Designing a nanobody against EngB

The target is the probable GTP-binding protein EngB from Tepidimonas.

Target sequence, possibly a single domain of the protein: MDHTPPSPAQAHAWLHTARFLTEAPQLRDLPVLSVPEIAFVGRSNAGKSTCINTLAQQRQLAFASKMPGRTQSIVLFAVGKQGTTDAVLADLPGYGYAAVPQAAKRRWQQVMANYLVSRPNLRAVVLLADARLGLTELDEALLDVIRPRVEQEMPFLVLLTKADKLSRQEQAKALSVARLQTRGGDAMLFSALKRIGVDEVAQRLWQWGRPAP

Starting nanobody, numbered sequentially rather than by an antibody scheme: QVQLVESGGGLVQAGDSLRVSCAGSGFTFSRYVLGWFRQAPGKEREFVASIIGTVFKFYADSVRGRFTISRDNAESMMYLQMNSLKPEDTAVYYCAAKKFGGGPVFGEENFDYWGQGTQVTVSS

In silico complex, binder last:
């Protein structure tokens, strides 16, 4: 079935319906859902909460913690007009904190591994990486985890965040490098501050949030 | 048909090292979560280690720091390097494979395919 691509305004209006659904420390505590789920992952300082809030046009939908180790749960947001749930956005715990205990790092790995390997309705993954750094070793490790799903056609998108802090030439280089690093995924520049890529990402999320054919 | 075959078990002294191996056939090795479990006499089978991709490695607390899991997808092999072995490590060691999806990556009930096991005996 053919669908006309949404306008940016239509995609943003849909995302604006996003609302808190639930929060859980691990996969087994999450509700069983059949609608498409789009997971947001990335290092804690990559701007994930700001990205979600910008896309949803809501100031405090996703909570950003400035303290290491503060984000400890998977948070689900339901998206759909008039109280319906067309899709779910999943805000996964941030990673890469240098100041957290080893036990907390191991717990994060267990939570992430269980979710990414086992979540049945996972439709797509959005990885946020600071454009100045590109994909770090931890980001590449996460890609390695989801590779079997990506090989089975699950969409994977890298958002190079804080792109406003780079010149246009630096942005082009960062994008080229990221595309090589993803090995089968896609990459886009993103800046909440300057609204770089915001409309394009919103349109992508709308498309992924449709029922499978 | 899917097969997993362990090898490399044996009798060693406490403090020694030993490497056990698991050969996989009949499936695309790289598409599976792989794991090691063990069963001591009179006890239930317990989780030892698992690996997702080549980087995400998980260990039971009793073996952390002493055991290292690895895999070679090109050769369809998984390994468990066991250092500083203790008599408590005496068990039959099983390799196992899990498809993506389904249940969690750590419980034995969630693994789809199993080898026959290899005996590791650590004398004091």
């Amino acid at each position: 079935m053919d669908h006309t691509p949404p306008s940016p305004a239509q995609a943003h209006a849909w995302l604006h319906t996003a609302r808190f659904l639930t929060e859980a420390p691990q996969l087994r505590d999450l509700p069983v859902l059949s609608v498409p789920e789009i997971a947001f992952v990335g290092r804690s300082n990559a701007g994930k909460s700001t990205c979600i809030n910008t896309l949803a046009q809501q100031r405090q939908l996703a909570f950003a913690s400035k303290m290491p180790g503060r984000t400890q749960s998977i948070v689900l947001f339901a998206v759909g007009k008039q109280g319906t749930t067309d899709a779910v956005l999943a805000d996964l715990p941030g990673y890469g904190y240098a100041a957290v205990p080893q036990a907390a790092k191991r717990r994060w790995q267990q939570v992430m591994a269980n979710y990414l390997v086992s979540r049945p309705n996972l439709r797509a993954v959005v990885l946020l990486a600071d454009a100045r750094l590109g994909l770090t070793e931890l980001d590449e490790a996460l890609l390695d985890v989801i590779r079997p799903r990506v090989e089975q056609e699950m969409p994977f998108l890298v958002l190079l965040t804080k792109a406003d802090k780079l010149s246009r030439q630096e942005q082009a280089k960062a994008l080229s490098v990221a595309r090589l690093q993803t090995r089968g995924g896609d990459a886009m520049l993103f800046s909440a501050l300057k609204r770089i890529g915001v409309d394009e990402v919103a349109q992508r999320l709308w498309q992924w949030g449709r029922p499978a054919p | 048909q899917v097969q997993l075959v362990e090898s490399g078990g044996g009798l060693v002294q406490a403090g020694d090292s030993l490497r056990v191996s698991c050969a996989g056939s009949g499936f695309t090795f790289s598409r599976y979560v792989l794991g090691w479990f063990r069963q001591a006499p009179g006890k239930e089978r317990e989780f030892v280690a698992s690996i997702i991709g080549t980087v995400f490695k998980f260990y039971a607390d009793s073996v952390r720091g002493r055991f290292t899991i690895s895999r070679d997808n090109a050769e369809s092999m998984m390994y468990l390097q066991m250092n500083s072995l203790k008599p408590e490590d005496t068990a039959v060691y099983y390799c196992a494979a899990k498809k993506f999806g389904g249940g969690p990556v750590f419980g034995e009930e969630n693994f789809d395919y199993w080898g026959q096991g290899t005996q590791v005996t650590v004398s004091s």

Every structure here is a computed model of target and binder, and every outcome is a prediction drawn from such models, not a measurement.

1. What happens when G101F puts an aromatic ring on a glycine in the binder's CDR3 loop? The substitution is predicted to be deleterious. Neither the starting design nor the variant can be placed reliably on the target, so contacts cannot explain the result. The starting design remains the parent, the best design so far and the one on which each trial builds.

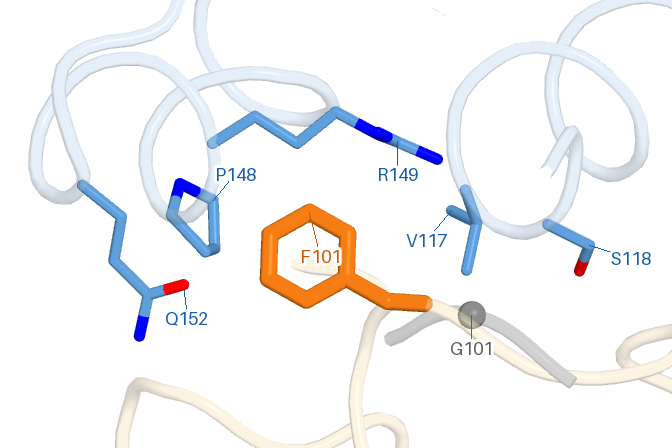
G101F is shown with the old side chain in gray, the new one in orange, and target residues Val117, Ser118, Pro148, Arg149 and Gln152 in blue. In every panel, a dashed line is a polar contact in that particular model; only those that persist from model to model count as bonds in the text.

2. Does it matter if K98L trades a positive charge in CDR3 for a hydrophobic side chain? The change is predicted to be neutral. The binding arrangement is uncertain with either residue, so little can be said about this position's role. The parent keeps Lys98.

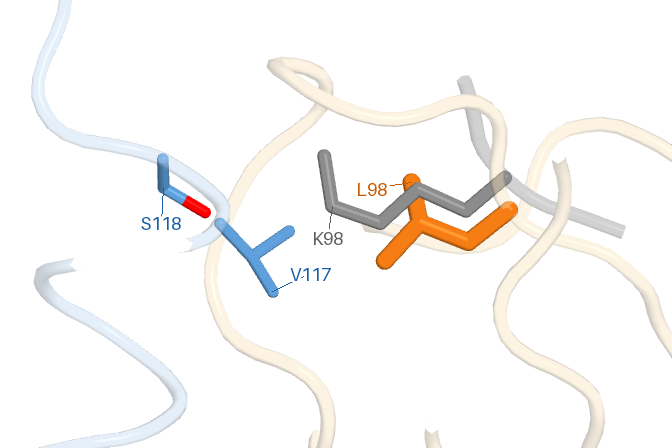
K98L is shown with target residues Val117 and Ser118.

3. How does R31K fare, exchanging one positive residue for another in CDR1? Predicted affinity is lower. Lysine keeps the charge but lacks arginine's flat guanidinium group and offers fewer hydrogen bonds. That may matter, although neither model is settled enough to show it. Arg31 stays in the binder.

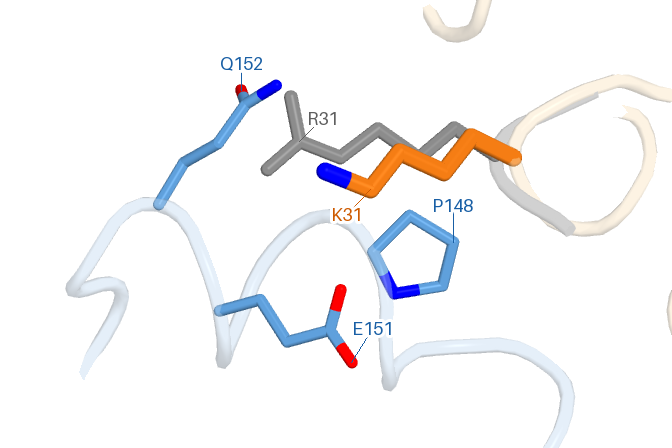
R31K is shown with target residues Pro148, Glu151 and Gln152.

4. What does G101I, a branched aliphatic side chain in CDR3, do? It is disfavored by the calculation. Again there are no dependable contacts to compare, but two differently shaped hydrophobic residues have now done worse than glycine, which suggests that this position needs to be small or flexible. The parent is unchanged.

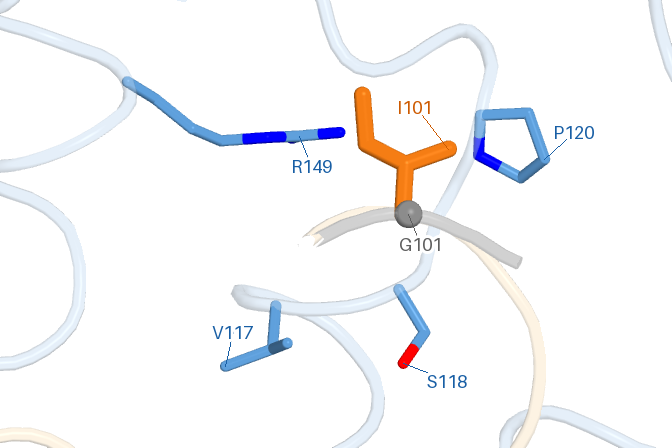
G101I is shown with target residues Val117, Ser118, Pro120 and Arg149.

5. What follows when V55R replaces a short hydrophobic residue in CDR2 with a long, positive one? The substitution is predicted to be beneficial. The binder now takes up a defined position on a helical surface of the target, with its Arg55 resting against target Ala141. The target's Glu137, Glu140 and Asp144 lie nearby, so a reasonable inference is that arginine suits this acidic neighborhood better than valine does. The V55R design becomes the parent.

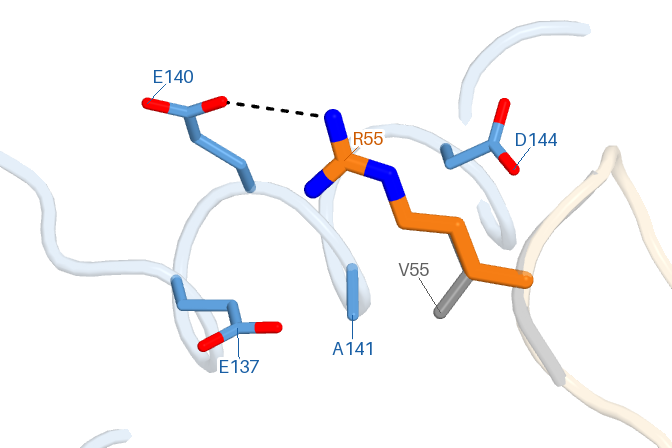
V55R is shown with target residues Glu137, Glu140, Ala141 and Asp144.

6. What is the effect of V33I, which adds one carbon to a CDR1 side chain? It is predicted to destabilize the complex. In the parent, Val33 lies against target Val117, whereas the isoleucine variant has no clear placement. Valine may already fill the available room, and it is retained.

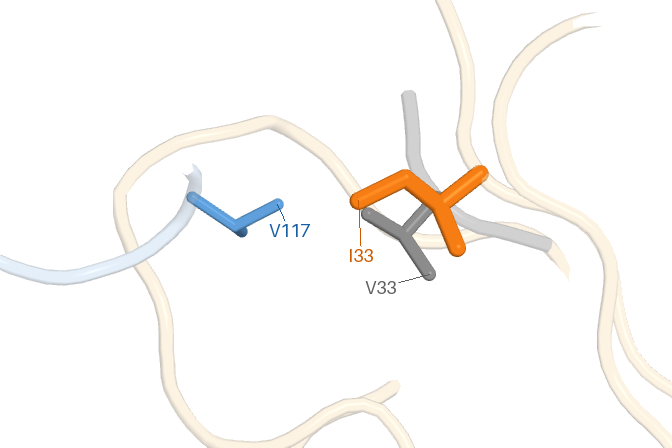
V33I is shown with target residue Val117.

7. How does CDR3 respond to G107F, another exchange of glycine for phenylalanine? Predicted affinity falls. The parent's Gly107 makes no consistent contact with the target, and the variant cannot be positioned with confidence, so contacts do not explain the loss. An effect on the loop's own shape is possible. The glycine stays.

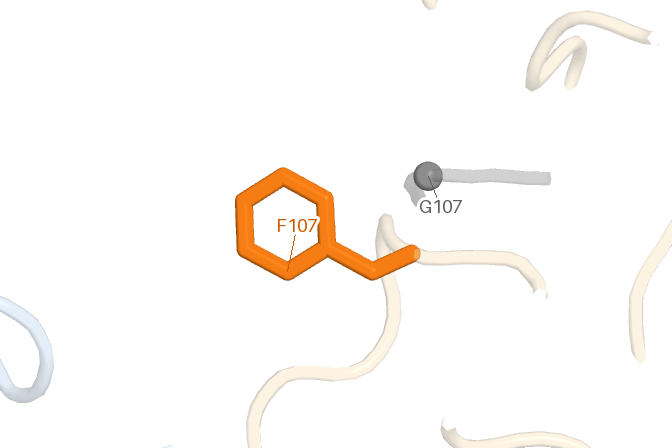
G107F is shown with no target residue close enough to be drawn.

8. What if F100N turns an aromatic CDR3 residue into a small polar amide? The change is predicted to be strongly deleterious. The parent's Phe100 nestles against target Val117, Pro148 and Arg149, and with asparagine the model no longer finds a reliable arrangement. Valine, proline and the aliphatic stem of arginine all offer nonpolar surface, which a broad ring probably covers much better than a short amide can. The substitution is dropped.

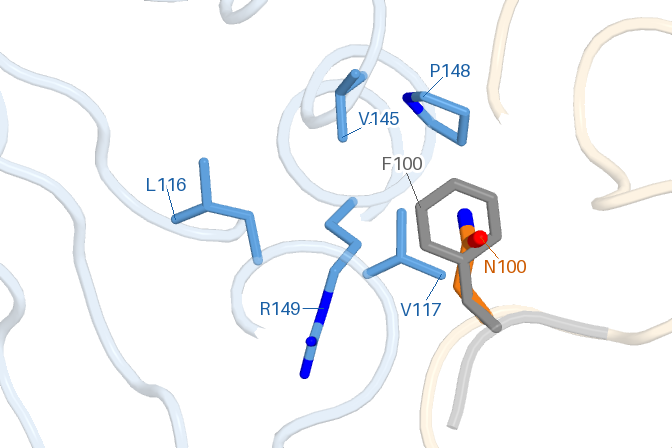
F100N is shown with target residues Leu116, Val117, Val145, Pro148 and Arg149.

9. What comes of adding an amide side chain to CDR2 with G53N? The calculation disfavors it. Gly53 of the parent only grazes target Asp144, and the variant's placement is uncertain. Asparagine could in principle hydrogen-bond to an aspartate, but it may be too large or poorly shaped for this spot. The parent stands.

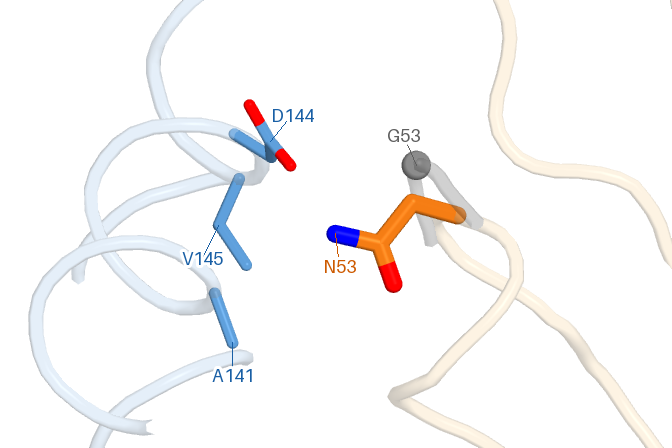
G53N is shown with target residues Ala141, Asp144 and Val145.

10. How does F58T, from a ring to a small hydroxyl-bearing residue in CDR2, affect the design? Predicted affinity is lower. The parent's Phe58 lies across target Gln109, Gln110 and Ala113, while the threonine variant lacks a well-defined binding mode. A small alanine on a helix leaves room for a ring to lie flat, and threonine probably cannot span the same patch. The binder keeps Phe58.

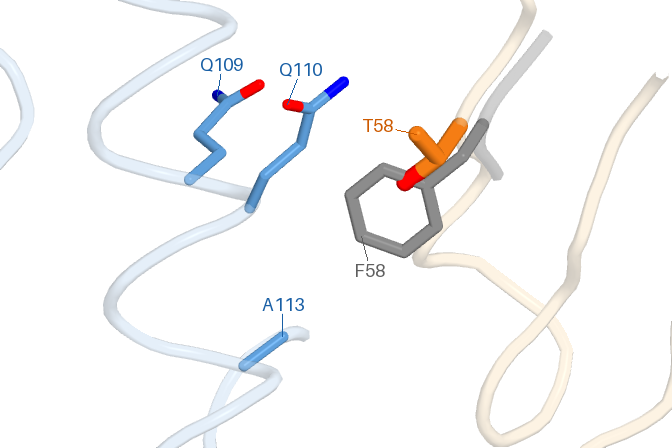
F58T is shown with target residues Gln109, Gln110 and Ala113.

11. What does G101I do now that the parent carries Arg55? It is predicted to destabilize the complex greatly. This time the parent offers a clue, because the backbone of its Gly101 hydrogen-bonds to the backbone of target Val117. Such a bond brings the two main chains close together, and a branched side chain could obstruct that approach or bend the loop away. The variant gives no trustworthy arrangement and is set aside.

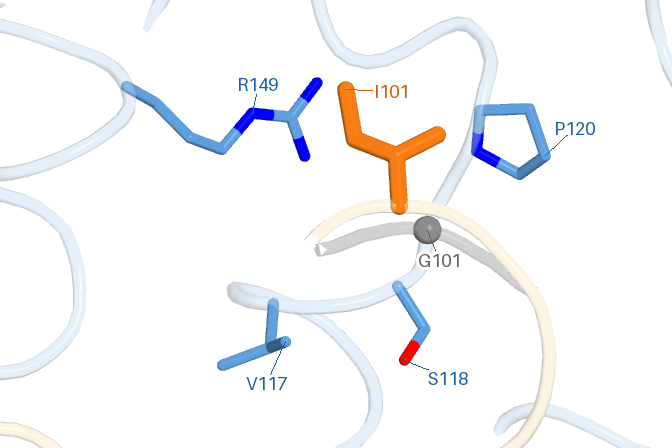
G101I is shown with target residues Val117, Ser118, Pro120 and Arg149.

12. Where does F100V lead, removing the ring but keeping the position hydrophobic? It is predicted to be deleterious, though less severely than F100N. The parent's ring touches target Val117, Pro148 and Arg149, and no contacts can be assigned securely to the valine. Hydrophobic character seems to be only part of the requirement, with the reach and flat face of a ring also counting. The parent is retained.

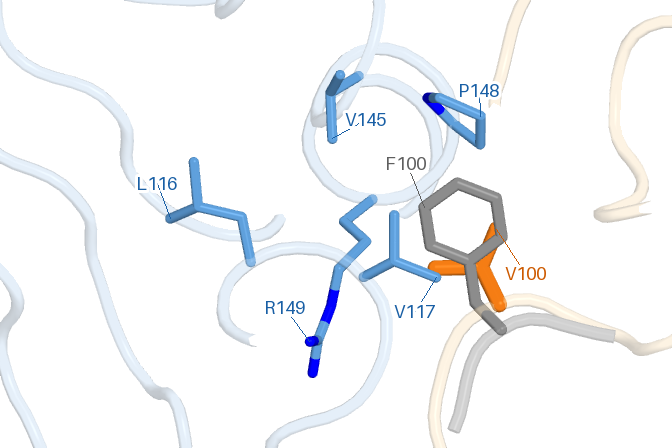
F100V is shown with target residues Leu116, Val117, Val145, Pro148 and Arg149.

13. What happens when V105A trims a CDR3 side chain to a methyl group? Predicted affinity drops. In the parent, Val105 hydrogen-bonds through its backbone to target Asn114 and leans on target Val117; the variant's position is unresolved. Alanine has the same backbone groups, so lost side-chain packing is the likelier cause. Val105 stays in the binder.

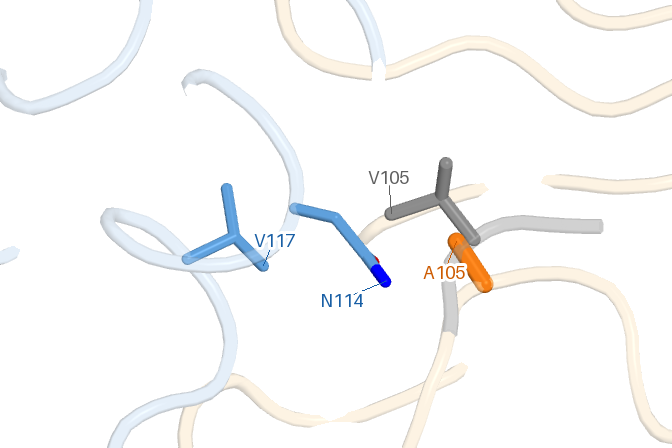
V105A is shown with target residues Asn114 and Val117.

14. How does a negative charge in CDR3, introduced by G101D, fare? It is strongly disfavored by the calculation. The parent's backbone bond from Gly101 to target Val117 gives way to a complex that cannot be modeled with confidence, even though target Arg149 is a potential charge partner nearby. Aromatic, aliphatic and acidic replacements have all done worse, which points to glycine's small size or backbone freedom as the feature that matters. Glycine is kept.

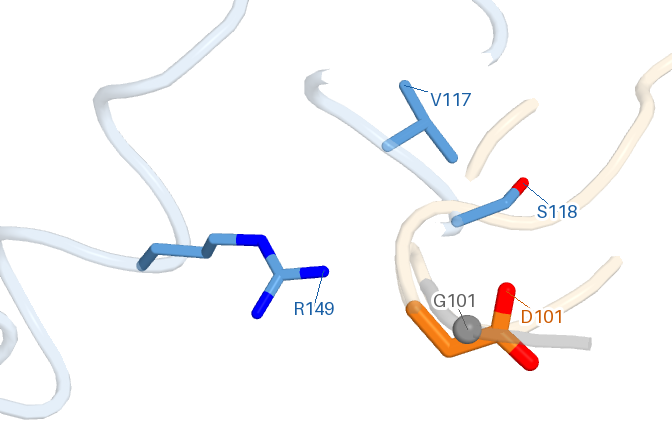
G101D is shown laid onto the parent's pose, with target residues Val117, Ser118 and Arg149.

15. What about G103V, which places a branched side chain two residues further along the loop? It is predicted to destabilize the complex. The parent's Gly103 makes a backbone hydrogen bond to target Ser118, and the variant has no dependable placement. Valine restricts backbone angles far more than glycine does, so it may prevent the loop shape that this bond requires. The parent is unchanged.

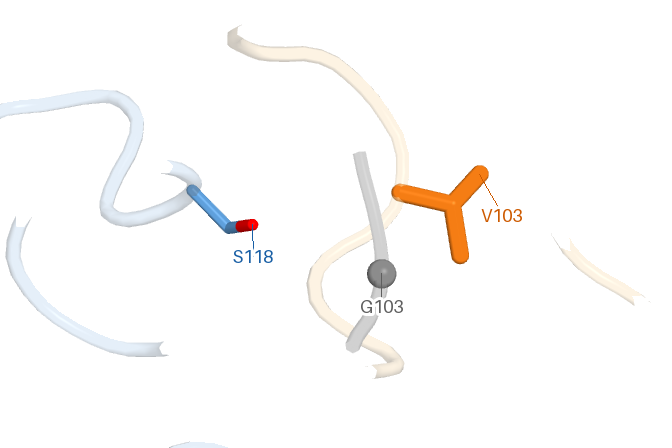
G103V is shown with target residue Ser118.

16. What is the result of F100Y, which adds a hydroxyl to the CDR3 ring? Predicted affinity is much higher. The binder's Tyr100 keeps the contacts with target Val117, Pro148 and Arg149, and it also touches target Val145 and hydrogen-bonds to that residue's backbone. Elsewhere, binder Phe56 gains contact with target Trp108. Tyrosine appears to preserve the aromatic packing that asparagine and valine cannot supply while adding a polar anchor. The V55R/F100Y design becomes the parent.

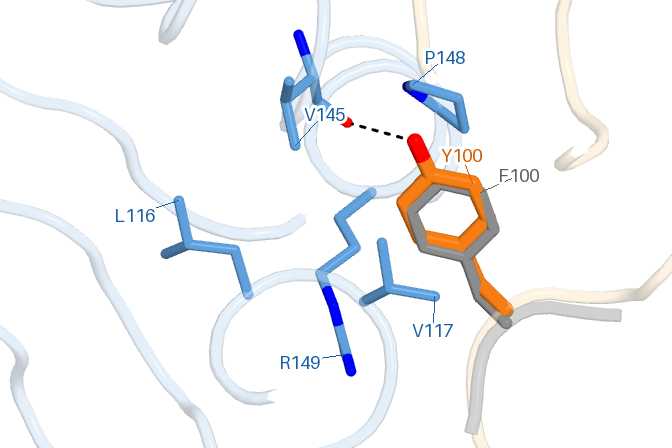
F100Y is shown with target residues Leu116, Val117, Val145, Pro148 and Arg149.

17. What does a small polar side chain in CDR2, from G53S, bring? The substitution is predicted to be beneficial. Like the glycine before it, Ser53 only brushes target Asp144, so its own contacts do not explain the gain. Nearby, binder Arg55 gains a backbone hydrogen bond to target Gln109 and loses a hydrogen bond to the backbone of target Glu137. Binder Phe56 now reaches target Ala113, while binder Tyr100 gives up its packing against target Val145 but keeps the hydrogen bond. Serine may nudge CDR2 into a better fit in a way the larger asparagine does not, although the two are tested on different parents. G53S/V55R/F100Y is the new parent.

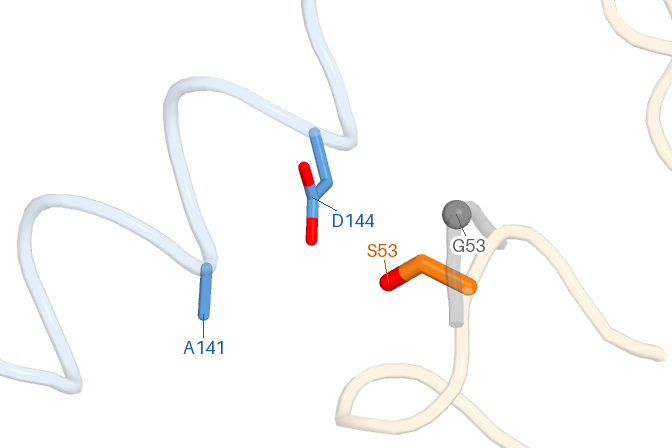
G53S is shown with target residues Ala141 and Asp144.

18. How does V33I behave in this parent? It is disfavored by the calculation. Isoleucine touches target Val117 just as valine does, but binder Arg31 loses its packing against target Pro148, and binder Phe56 loses its contact with target Trp108. The extra carbon plausibly shifts the binder enough to loosen other contacts, which would also fit the earlier V33I result. The parent keeps Val33.

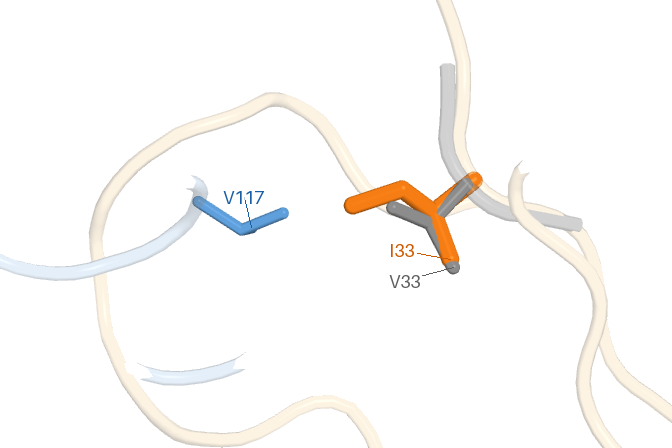
V33I is shown with target residue Val117.

The best design overall is G53S/V55R/F100Y. Its predicted affinity is much higher than that of the starting nanobody, and its interface is modeled with moderate confidence.

Final sequence: QVQLVESGGGLVQAGDSLRVSCAGSGFTFSRYVLGWFRQAPGKEREFVASIISTRFKFYADSVRGRFTISRDNAESMMYLQMNSLKPEDTAVYYCAAKKYGGGPVFGEENFDYWGQGTQVTVSS

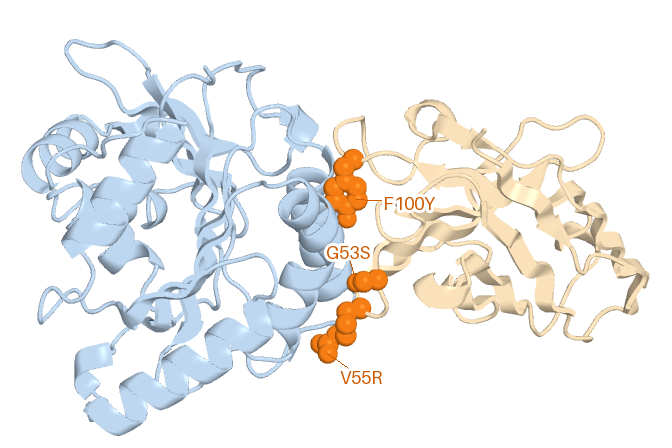
The whole final complex is shown with the target in pale blue, the binder in pale orange, and the side chains that differ from the start as orange spheres.

For this target, the predictions favor a binder that covers the nonpolar helical surface around target Ala113, Val117, Ala141, Val145 and Pro148 with aromatic rings and closely fitted aliphatic residues. At binder position 100, tyrosine does best among the residues tried, combining ring packing with a hydrogen bond to the target's backbone. In the binder, phenylalanine is preferred to threonine at 58, and valine is preferred both to the larger isoleucine at 33 and to the smaller alanine at 105, with both valines meeting target Val117. The binder's Ile52, Phe56 and Phe106 also pack against the target in the model, Phe56 broadly, though no trial tests them.

Beside this surface, the predictions favor arginine at binder positions 55 and 31, which form salt bridges with target Glu137 and Glu151, respectively, in the final model. Positive charge may not suit every site, since the binder's framework Arg64 sits close to target Arg106, an untested pairing of like charges. Serine is the preferred residue at binder position 53, and glycine at 101 and 103, where the CDR3 backbone hydrogen-bonds to target Val117 and Ser118. The calculations argue against adding side chains at those glycines, putting a ring at binder position 107 or asparagine at 53, and removing the rings at 58 and 100.